# Minibinder mutations at the surface of an Acinetobacter DUF4376 protein

The target is a DUF4376 domain-containing protein from Acinetobacter, and the sequence shown may be one domain of it. The binding site lies mainly in its N-terminal part, across strands and neighboring loops and helices.

Target sequence: MIVIIYENEDKSLSVMTTVEALTVHSDVSQYISNQRYVLIESSEISDIDACVFDDDLNIIVDADRAAILKRQQLSSLTRRQFKLALLENGLLSTVEQIIESIEDPTVKARIQIEYSESERFERTNDSVKYMLGVLNLTSDKVDEMWRYAMTL

Starting binder, 74 residues: SEELEKRAYAAAKEIALELSKDNTKDSPLSLTVEVLVADENGVKRRFRLRFVLERIYHQGKYSWEVVDSEIEEL

Folding the sequences together gives this model.
């Protein structure tokens, strides 16, 4: 079926349909307040939340949006899940040694408290990003470990 | 208005399932679809549906199923 794809102010794309059938020639401008838009077959669209318009109104994947959305789908881990994931990847002792070796006493105390006392660990939390960042892992590898940990 | 919401939901759900059909995205998947529905006077009413879909395995095939939804008139 034909749908309307229109550009929001933040450049993200929205999908709009009608109960009546649309064609590629339908005049839908009255529903789109001066926004860029196209009419296309719904079967031609995938992963729209990761897409933007280019200057010619082609729908293209924005790699940065795709990465952010994939990461946003990661749920928080319990402390058990977080530590087990580190253990099973051989990183538990490494993380604990790195935390112990932190020179700035204020940063060290914060990370120790977050590591030992947090009930839930968020993928986007600054202390979590610090602990995982010092392990020299790619964001993709961290996300893979995280998805595994969600199953534990 | 309940009849309009039911029609909006049905149209939006069809699109949401189509949009999820050819991807290998992680489950669960969240999608938003807007729908125009003509009321009894021919006036177009605008709705936003937010869906949560889960990938399920049934009879040797993977498919997406709507497990939650939220509707709002704009």
């Amino acid at each position: 079926m034909i749908v309307i794809i229109y550009e929001n102010e933040d450049k993200s794309l929205s999908v709009m349909t009608t109960v009546e059938a649309l064609t590629v020639h339908s005049d839908v401008s009255q529903y789109i307040s001066n926004q860029r838009y196209v009419l296309i077959e719904s079967s031609e669209i995938s992963d729209i939340d990761a897409c933007v318009f280019d200057d010619d109104l082609n729908i293209i994947v924005d790699a940065d949006r795709a990465a952010i959305l994939k990461r946003q789908q990661l749920s928080s881990l319990t402390r058990r899940q977080f530590k087990l994931a580190l253990l099973e990847n051989g990183l538990l002792s490494t993380v604990e040694q790195i935390i112990e070796s932190i020179e700035d006493p204020t940063v060290k105390a914060r990370i120790q408290i977050e590591y030992s006392e947090s009930e839930r660990f968020e993928r986007t939390n600054d202390s979590v990003k610090y602990m995982l960042g010092v392990l020299n892992l790619t964001s993709d590898k961290v996300d893979e470990m995280w998805r595994y940990a969600m199953t534990l | 208005s309940e009849e309009l919401e039911k029609r909006a939901y049905a149209a939006a759900k069809e699109i949401a399932l189509e949009l999820s059909k050819d991807n290998t995205k992680d489950s669960p998947l969240s999608l938003t679809v807007e729908v125009l529905v003509a009321d009894e006077n021919g006036v177009k009413r605008r709705f936003r549906l937010r869906f949560v879909l889960e990938r399920i395995y049934h009879q040797g095939k993977y498919s997406w199923e709507v497990v939650d939804s939220e509707i709002e008139e704009l």

All structures and binding outcomes here come from computation, not experiment. The binder starts with helix 1 against the target and strand 1 paired with the target backbone at V15 to V19, while strand 2 reaches target Y6, M16 and Y31. Each round mutates the best binder so far, called the parent sequence.

## Round 1

K44->L with R46->Y: binding is predicted to be looser than for the parent sequence. On strand 2, K44 forms a salt bridge with target E20 and rests on target Y31, while R46 hydrogen bonds to target Y6 and the Y31 backbone. The variant has no reliable pose. Losing these polar anchors may be responsible, but the mutations cannot be judged separately.

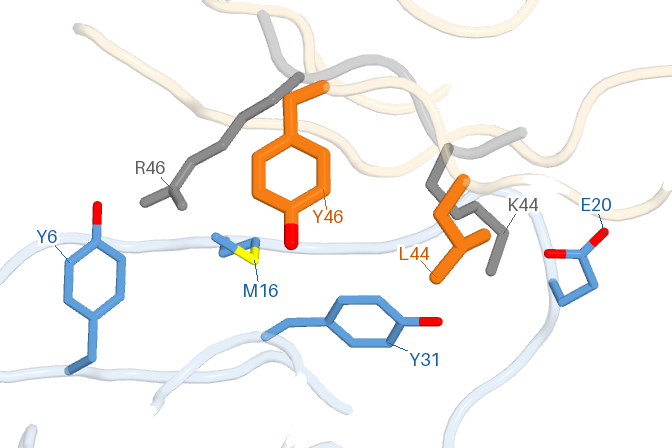
K44->L and R46->Y near target Y6, M16, E20 and Y31, with old side chains gray, new ones orange and target residues blue. The close-ups each come from a single predicted structure, whose polar contacts are dashed; a bond that most other predictions lack is treated as absent in the text.

## Round 2

Following E14->Y and V35->L, the binder is expected to bind less tightly. E14 on helix 1 lies against target M1, and V35 on strand 1 against target T17. No dependable placement emerges for the variant. Leucine may fit the paired strand less well than beta-branched valine.

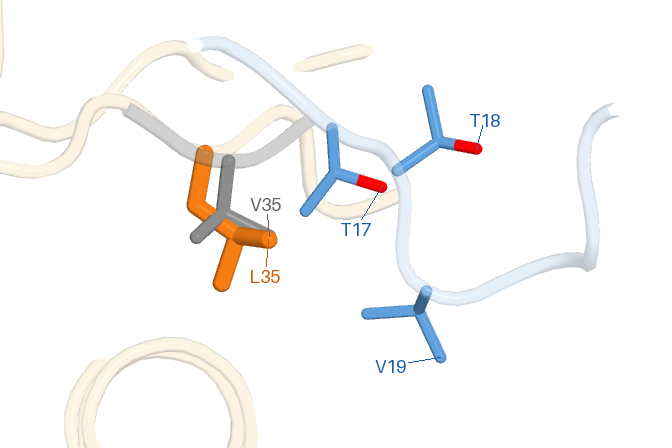
V35->L near target T17, T18 and V19.

## Round 3

In the L19->M, V37->I variant, predicted recognition of the target improves. On helix 1, M19 keeps leucine's contact with target I45 and adds target V15, plausibly because its flexible, unbranched chain reaches both hydrophobic residues. On strand 1, I37 meets target V19 as valine does. Binder contacts with target S42 and M16 lapse at positions 18 and 36. Both mutations are carried forward.

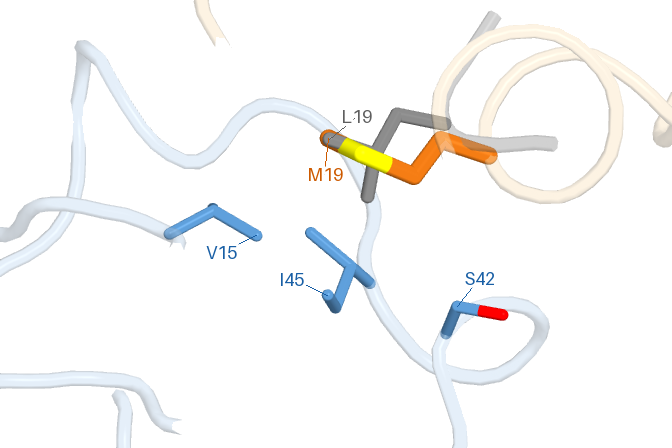
L19->M near target V15, S42 and I45.

## Round 4

I15->V with L36->F: predicted binding is tighter than for the parent sequence. The smaller valine on helix 1 still covers target M1, V3 and T17 but gives up S42. On strand 1, F36 trades target T18 for M16 and keeps target Y31, neighbors that should suit an aromatic ring. Binder K25 also regains a starting salt bridge with target D47. Both mutations are kept.

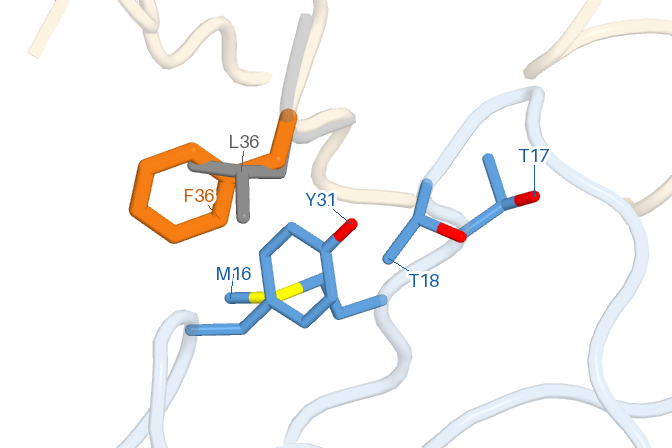
L36->F near target M16, T17, T18 and Y31.

## Round 5

Following V15->A and E18->K, both on helix 1, the binder is expected to bind far less tightly. Its pose becomes uncertain. Alanine is probably too small to fill the space against target M1, V3 and T17. Lysine would remove the repulsion between E18 and target E41, but puts at risk glutamate's hydrogen bonds to target S42 and the M1 backbone.

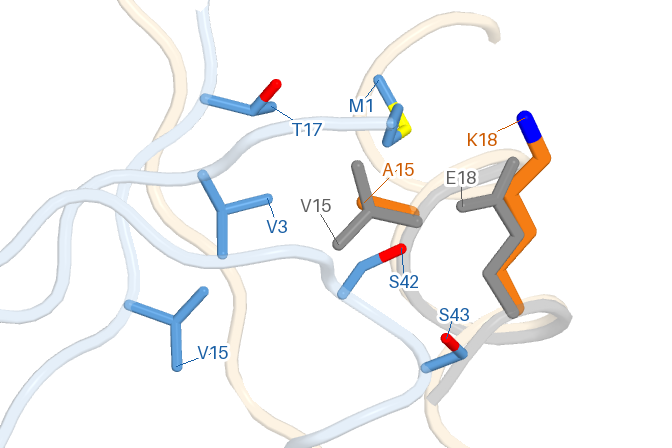
V15->A and E18->K near target M1, V3, T17 and S42.

## Round 6

In the E34->D, R46->Y variant, predicted recognition is better than in the parent sequence. On strand 1, the shorter D34 stops packing against target Y6 but keeps its hydrogen bond to it and the backbone pairing. Y46 gives up arginine's bond to target Y6, stays on M16, and gains both packing and a backbone hydrogen bond with Y31. Binder F36 leaves target M16.

Tyrosine's ring and hydroxyl appear well suited here, so R46->Y need not explain round 1. Both mutations are adopted.

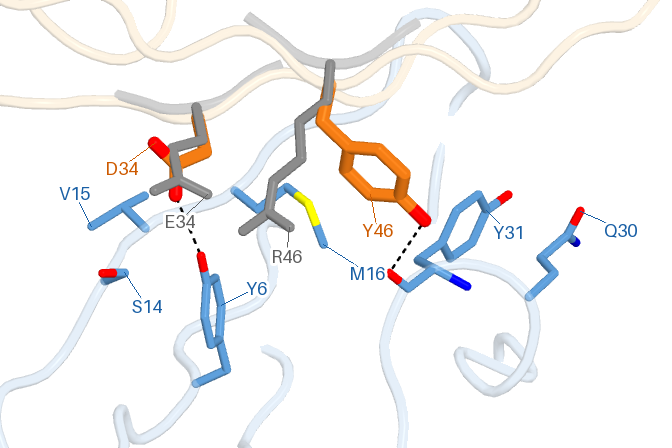
E34->D and R46->Y near target Y6, V15, M16 and Y31.

## Round 7

M19->L with F36->E: predicted binding is much looser. L19 touches the same target residues as methionine. E36 keeps the strand paired and hydrogen bonds to target Y31, but binder Y46 loses its bond to that residue's backbone. Replacing a ring with a partly buried charge may cost more than the new bond returns. The parent sequence stands.

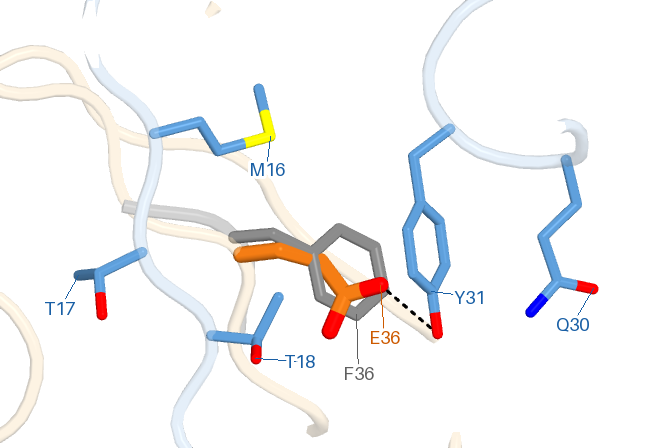
F36->E near target M16, T17, T18 and Y31.

## Round 8

Following M19->E and D34->W, the binder is expected to bind far more weakly. No trustworthy pose is found. Glutamate would put a charge against hydrophobic target V15 and I45, and the bulky tryptophan may not fit where aspartate bonds to target Y6. Either could be responsible.

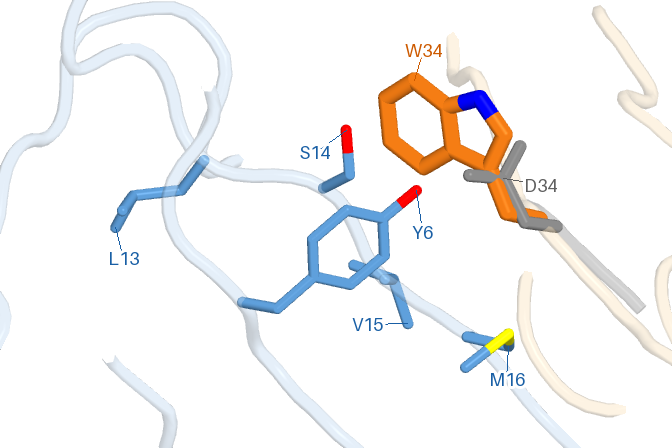
D34->W, laid onto the parent's pose, near target Y6, S14, V15 and M16.

## Round 9

In the L31->E, K44->Y variant, predicted recognition is poorer. Binder position 31, on strand 1, has no lasting target contact in either form. K44 by now only grazes target Q30, and tyrosine merely brushes target E20, Q30 and Y31. Binder F36 loses target T18, so the added ring seems to offer little in return.

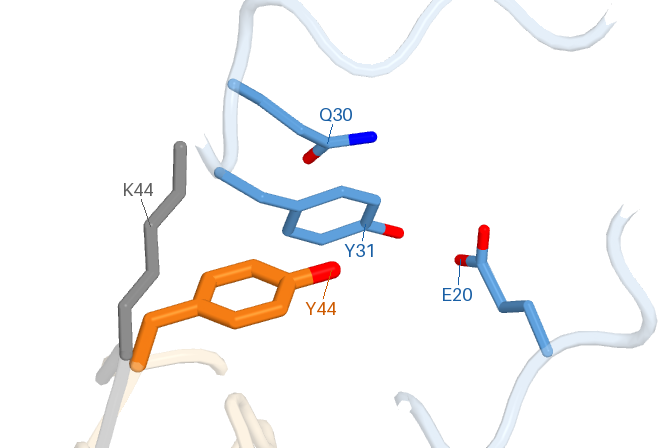
K44->Y near target E20, Q30 and Y31.

## Round 10

V35->S with R48->F: predicted binding is much looser than for the parent sequence. Serine retains only a trace of valine's contact with target T17. On strand 2, R48 skims target Y6 and S14, whereas phenylalanine makes no steady contact. Binder K25 gains a salt bridge with target D49, but Y46 loses its hydrogen bond. A small polar residue at 35 probably weakens both packing and the strand itself.

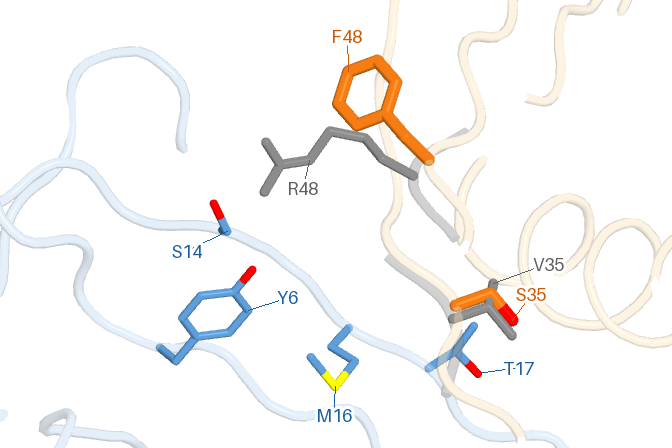
V35->S and R48->F near target Y6, S14, M16 and T17.

## Round 11

Following D34->N and R48->V, the binder is expected to bind less tightly. N34 preserves aspartate's contacts and adds a hydrogen bond to the target V15 backbone, while V48 loses arginine's light touch. Binder M19 gains target S42, and F36 shifts from target T18 to M16. The Y46 hydrogen bond disappears again, which may offset these gains.

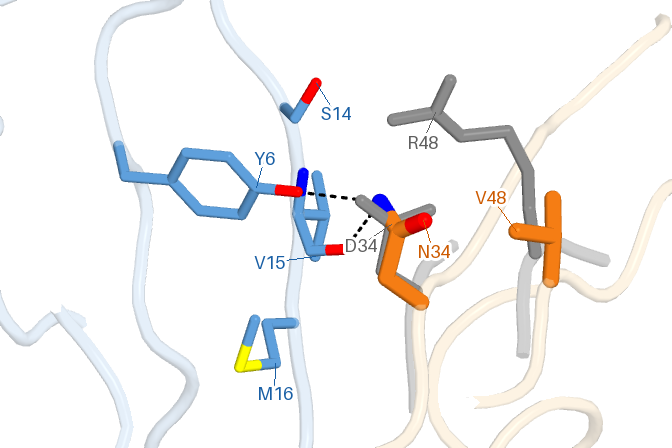
D34->N and R48->V near target Y6, S14, V15 and M16.

## Round 12

In the Y46->H, R48->A variant, predicted recognition declines. Histidine only grazes target Y6 and M16, with neither tyrosine's packing nor its bond to target Y31, and A48 has no steady contact. Small gains elsewhere, including binder K44 on target Y31, do not compensate. The smaller ring appears too short to span M16 and Y31.

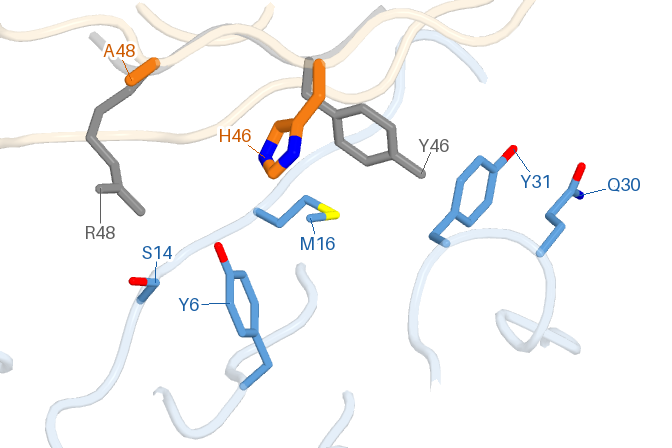
Y46->H and R48->A near target Y6, S14, M16 and Y31.

## Round 13

L29->K with D34->E: predicted binding is looser. On strand 1, K29 forms a salt bridge with target D47 where leucine has no regular partner. E34 makes the same contacts as aspartate. The contacts do not explain the decline, but an added salt bridge clearly does not guarantee a better prediction.

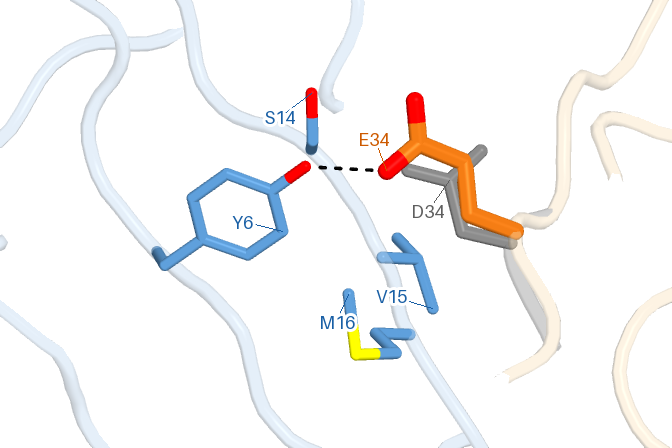
D34->E near target Y6, S14, V15 and M16.

## Round 14

Following A11->L and M19->L, the binder is expected to bind far less tightly. On helix 1, A11 lightly touches target T17, whereas leucine reaches target V19. L19 keeps target V15 and I45 and adds S42. The added contacts leave the drop unexplained, although round 7 shares both M19->L and a large decline, hinting that methionine fits better.

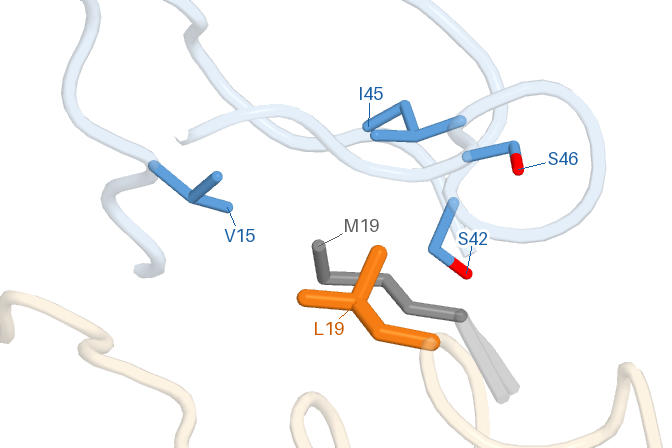
M19->L near target V15, S42 and I45.

## Round 15

In the M19->N, V35->K variant, predicted recognition is far poorer. The binder cannot be placed reliably. Both mutations put polar groups at nonpolar contacts, with target V15 and I45 for position 19 and target T17 for position 35. The cost of burying them is a likely cause.

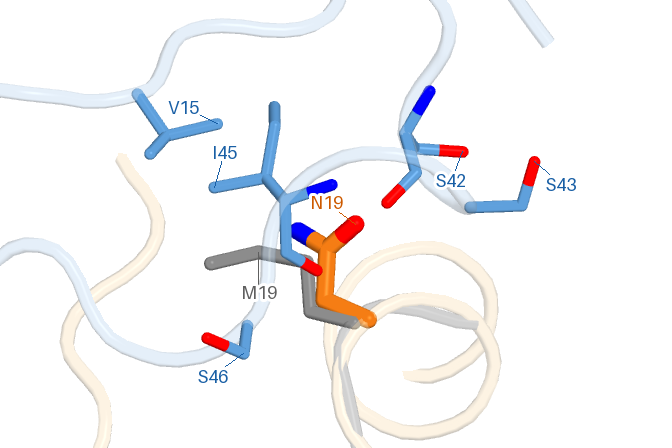
M19->N, laid onto the parent's pose, near target V15, S42 and I45.

## Round 16

E14->I with L29->E: predicted binding is looser than for the parent sequence. Isoleucine rests on target M1 just as glutamate does, and position 29 remains without a stable partner. The contacts give no reason for the loss. One possibility is that the new negative charge is unwelcome near target D47.

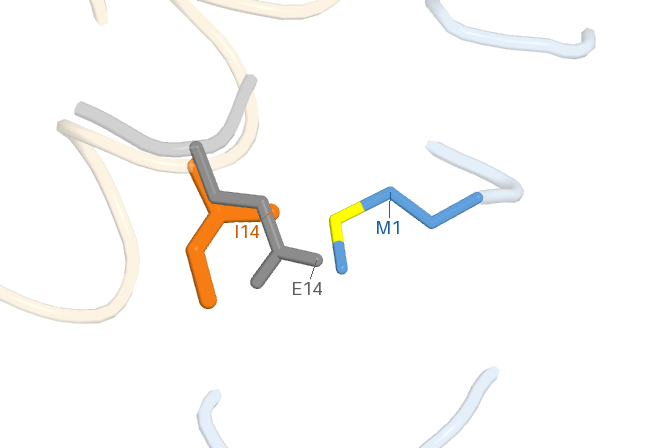
E14->I near target M1.

## Round 17

Following D34->Y and K44->V, the binder is expected to bind more tightly. Y34 gives up the hydrogen bond to target Y6 but lies across S14 and M16, with the backbone pairing intact. V44 settles on target Y31, where lysine only brushes Q30. Binder R7 gains target V19, and F36 gains target M16 and a backbone hydrogen bond to T18. Broader packing plausibly outweighs the lost bond, and both mutations are carried forward.

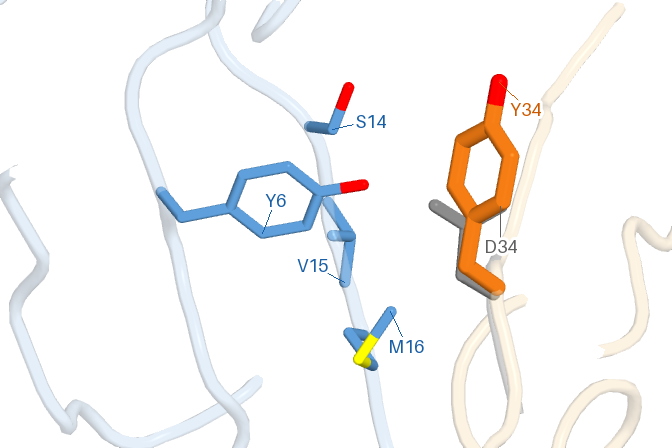
D34->Y near target Y6, S14, V15 and M16.

## Round 18

In the D26->N, V33->F variant, predicted recognition is far poorer. Loop residue 26 moves from slight to firm contact with target Q73. On strand 1, F33 presses on target V15, where valine only skims V15 and T17. Binder E18 and F36 gain contacts with target S43 and I4, but Y46 loses its hydrogen bond. The bulky ring may shift the paired strands.

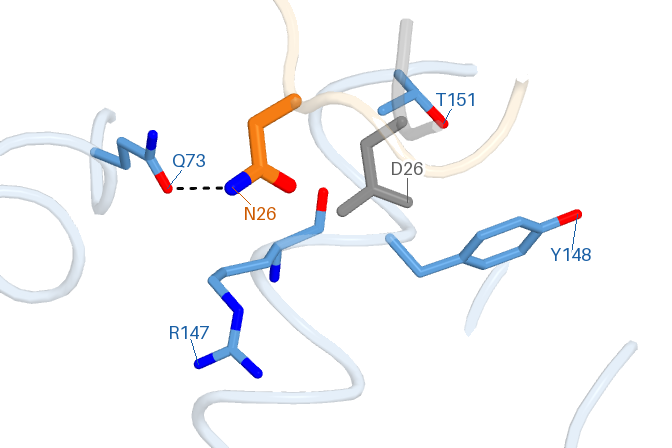
D26->N near target Q73, R147, Y148 and T151.

## Round 19

Y34->E with Y46->H: predicted binding is much looser. E34 hydrogen bonds to target Y6 and S14 and stays on M16, while H46 keeps target M16 but loses Y31. Binder R7 leaves target V19, and F36 loses its hold on target T18. The new polar bonds apparently cannot replace the packing that the tyrosines support.

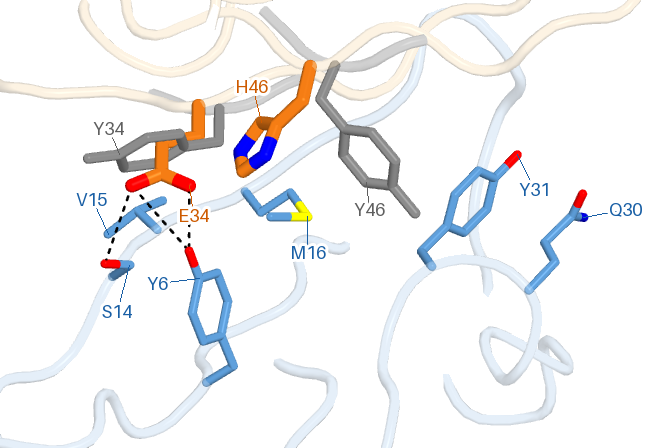
Y34->E and Y46->H near target Y6, S14, M16 and Y31.

## Final design

The best design comes from round 17. It has a confidently modelled interface and is predicted to bind far better than the starting binder. Its net mutations are I15->V, L19->M, E34->Y, L36->F, V37->I, K44->V and R46->Y.

Final sequence: SEELEKRAYAAAKEVALEMSKDNTKDSPLSLTVYVFIADENGVVRYFRLRFVLERIYHQGKYSWEVVDSEIEEL

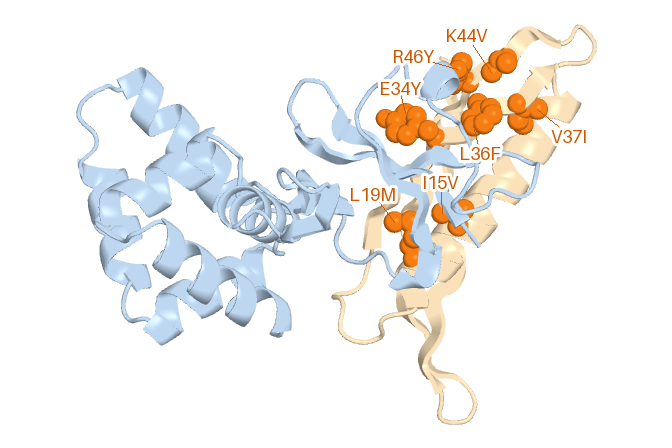
The final complex, with the target pale blue, the binder pale orange and side chains that differ from the start as orange spheres.

## What the target wants from a binder

The predictions favor a binder strand paired with the target backbone at V15 to T18 and flanked by close packing. Because all mutations come in pairs, individual preferences are inferences.

Aromatic residues suit the face around target M16 and Y31: tyrosine at binder position 34, phenylalanine at 36 and tyrosine at 46, whose hydrogen bond to the target Y31 backbone is missing in many weaker variants. Compact, beta-branched side chains suit binder positions 35, 37 and 44, against target T17, V19 and Y31 respectively. On helix 1, the predictions favor valine at 15 against target M1, V3 and T17, and methionine at 19 between target V15 and I45. Binder R7 and E14 complete the edge at target V19 and M1.

The predictions argue against polar or charged residues at binder positions 19, 35 and 36, alanine at 15, histidine at 46 and added bulk at 11 or 33. Extra salt bridges and hydrogen bonds do not by themselves improve predicted binding.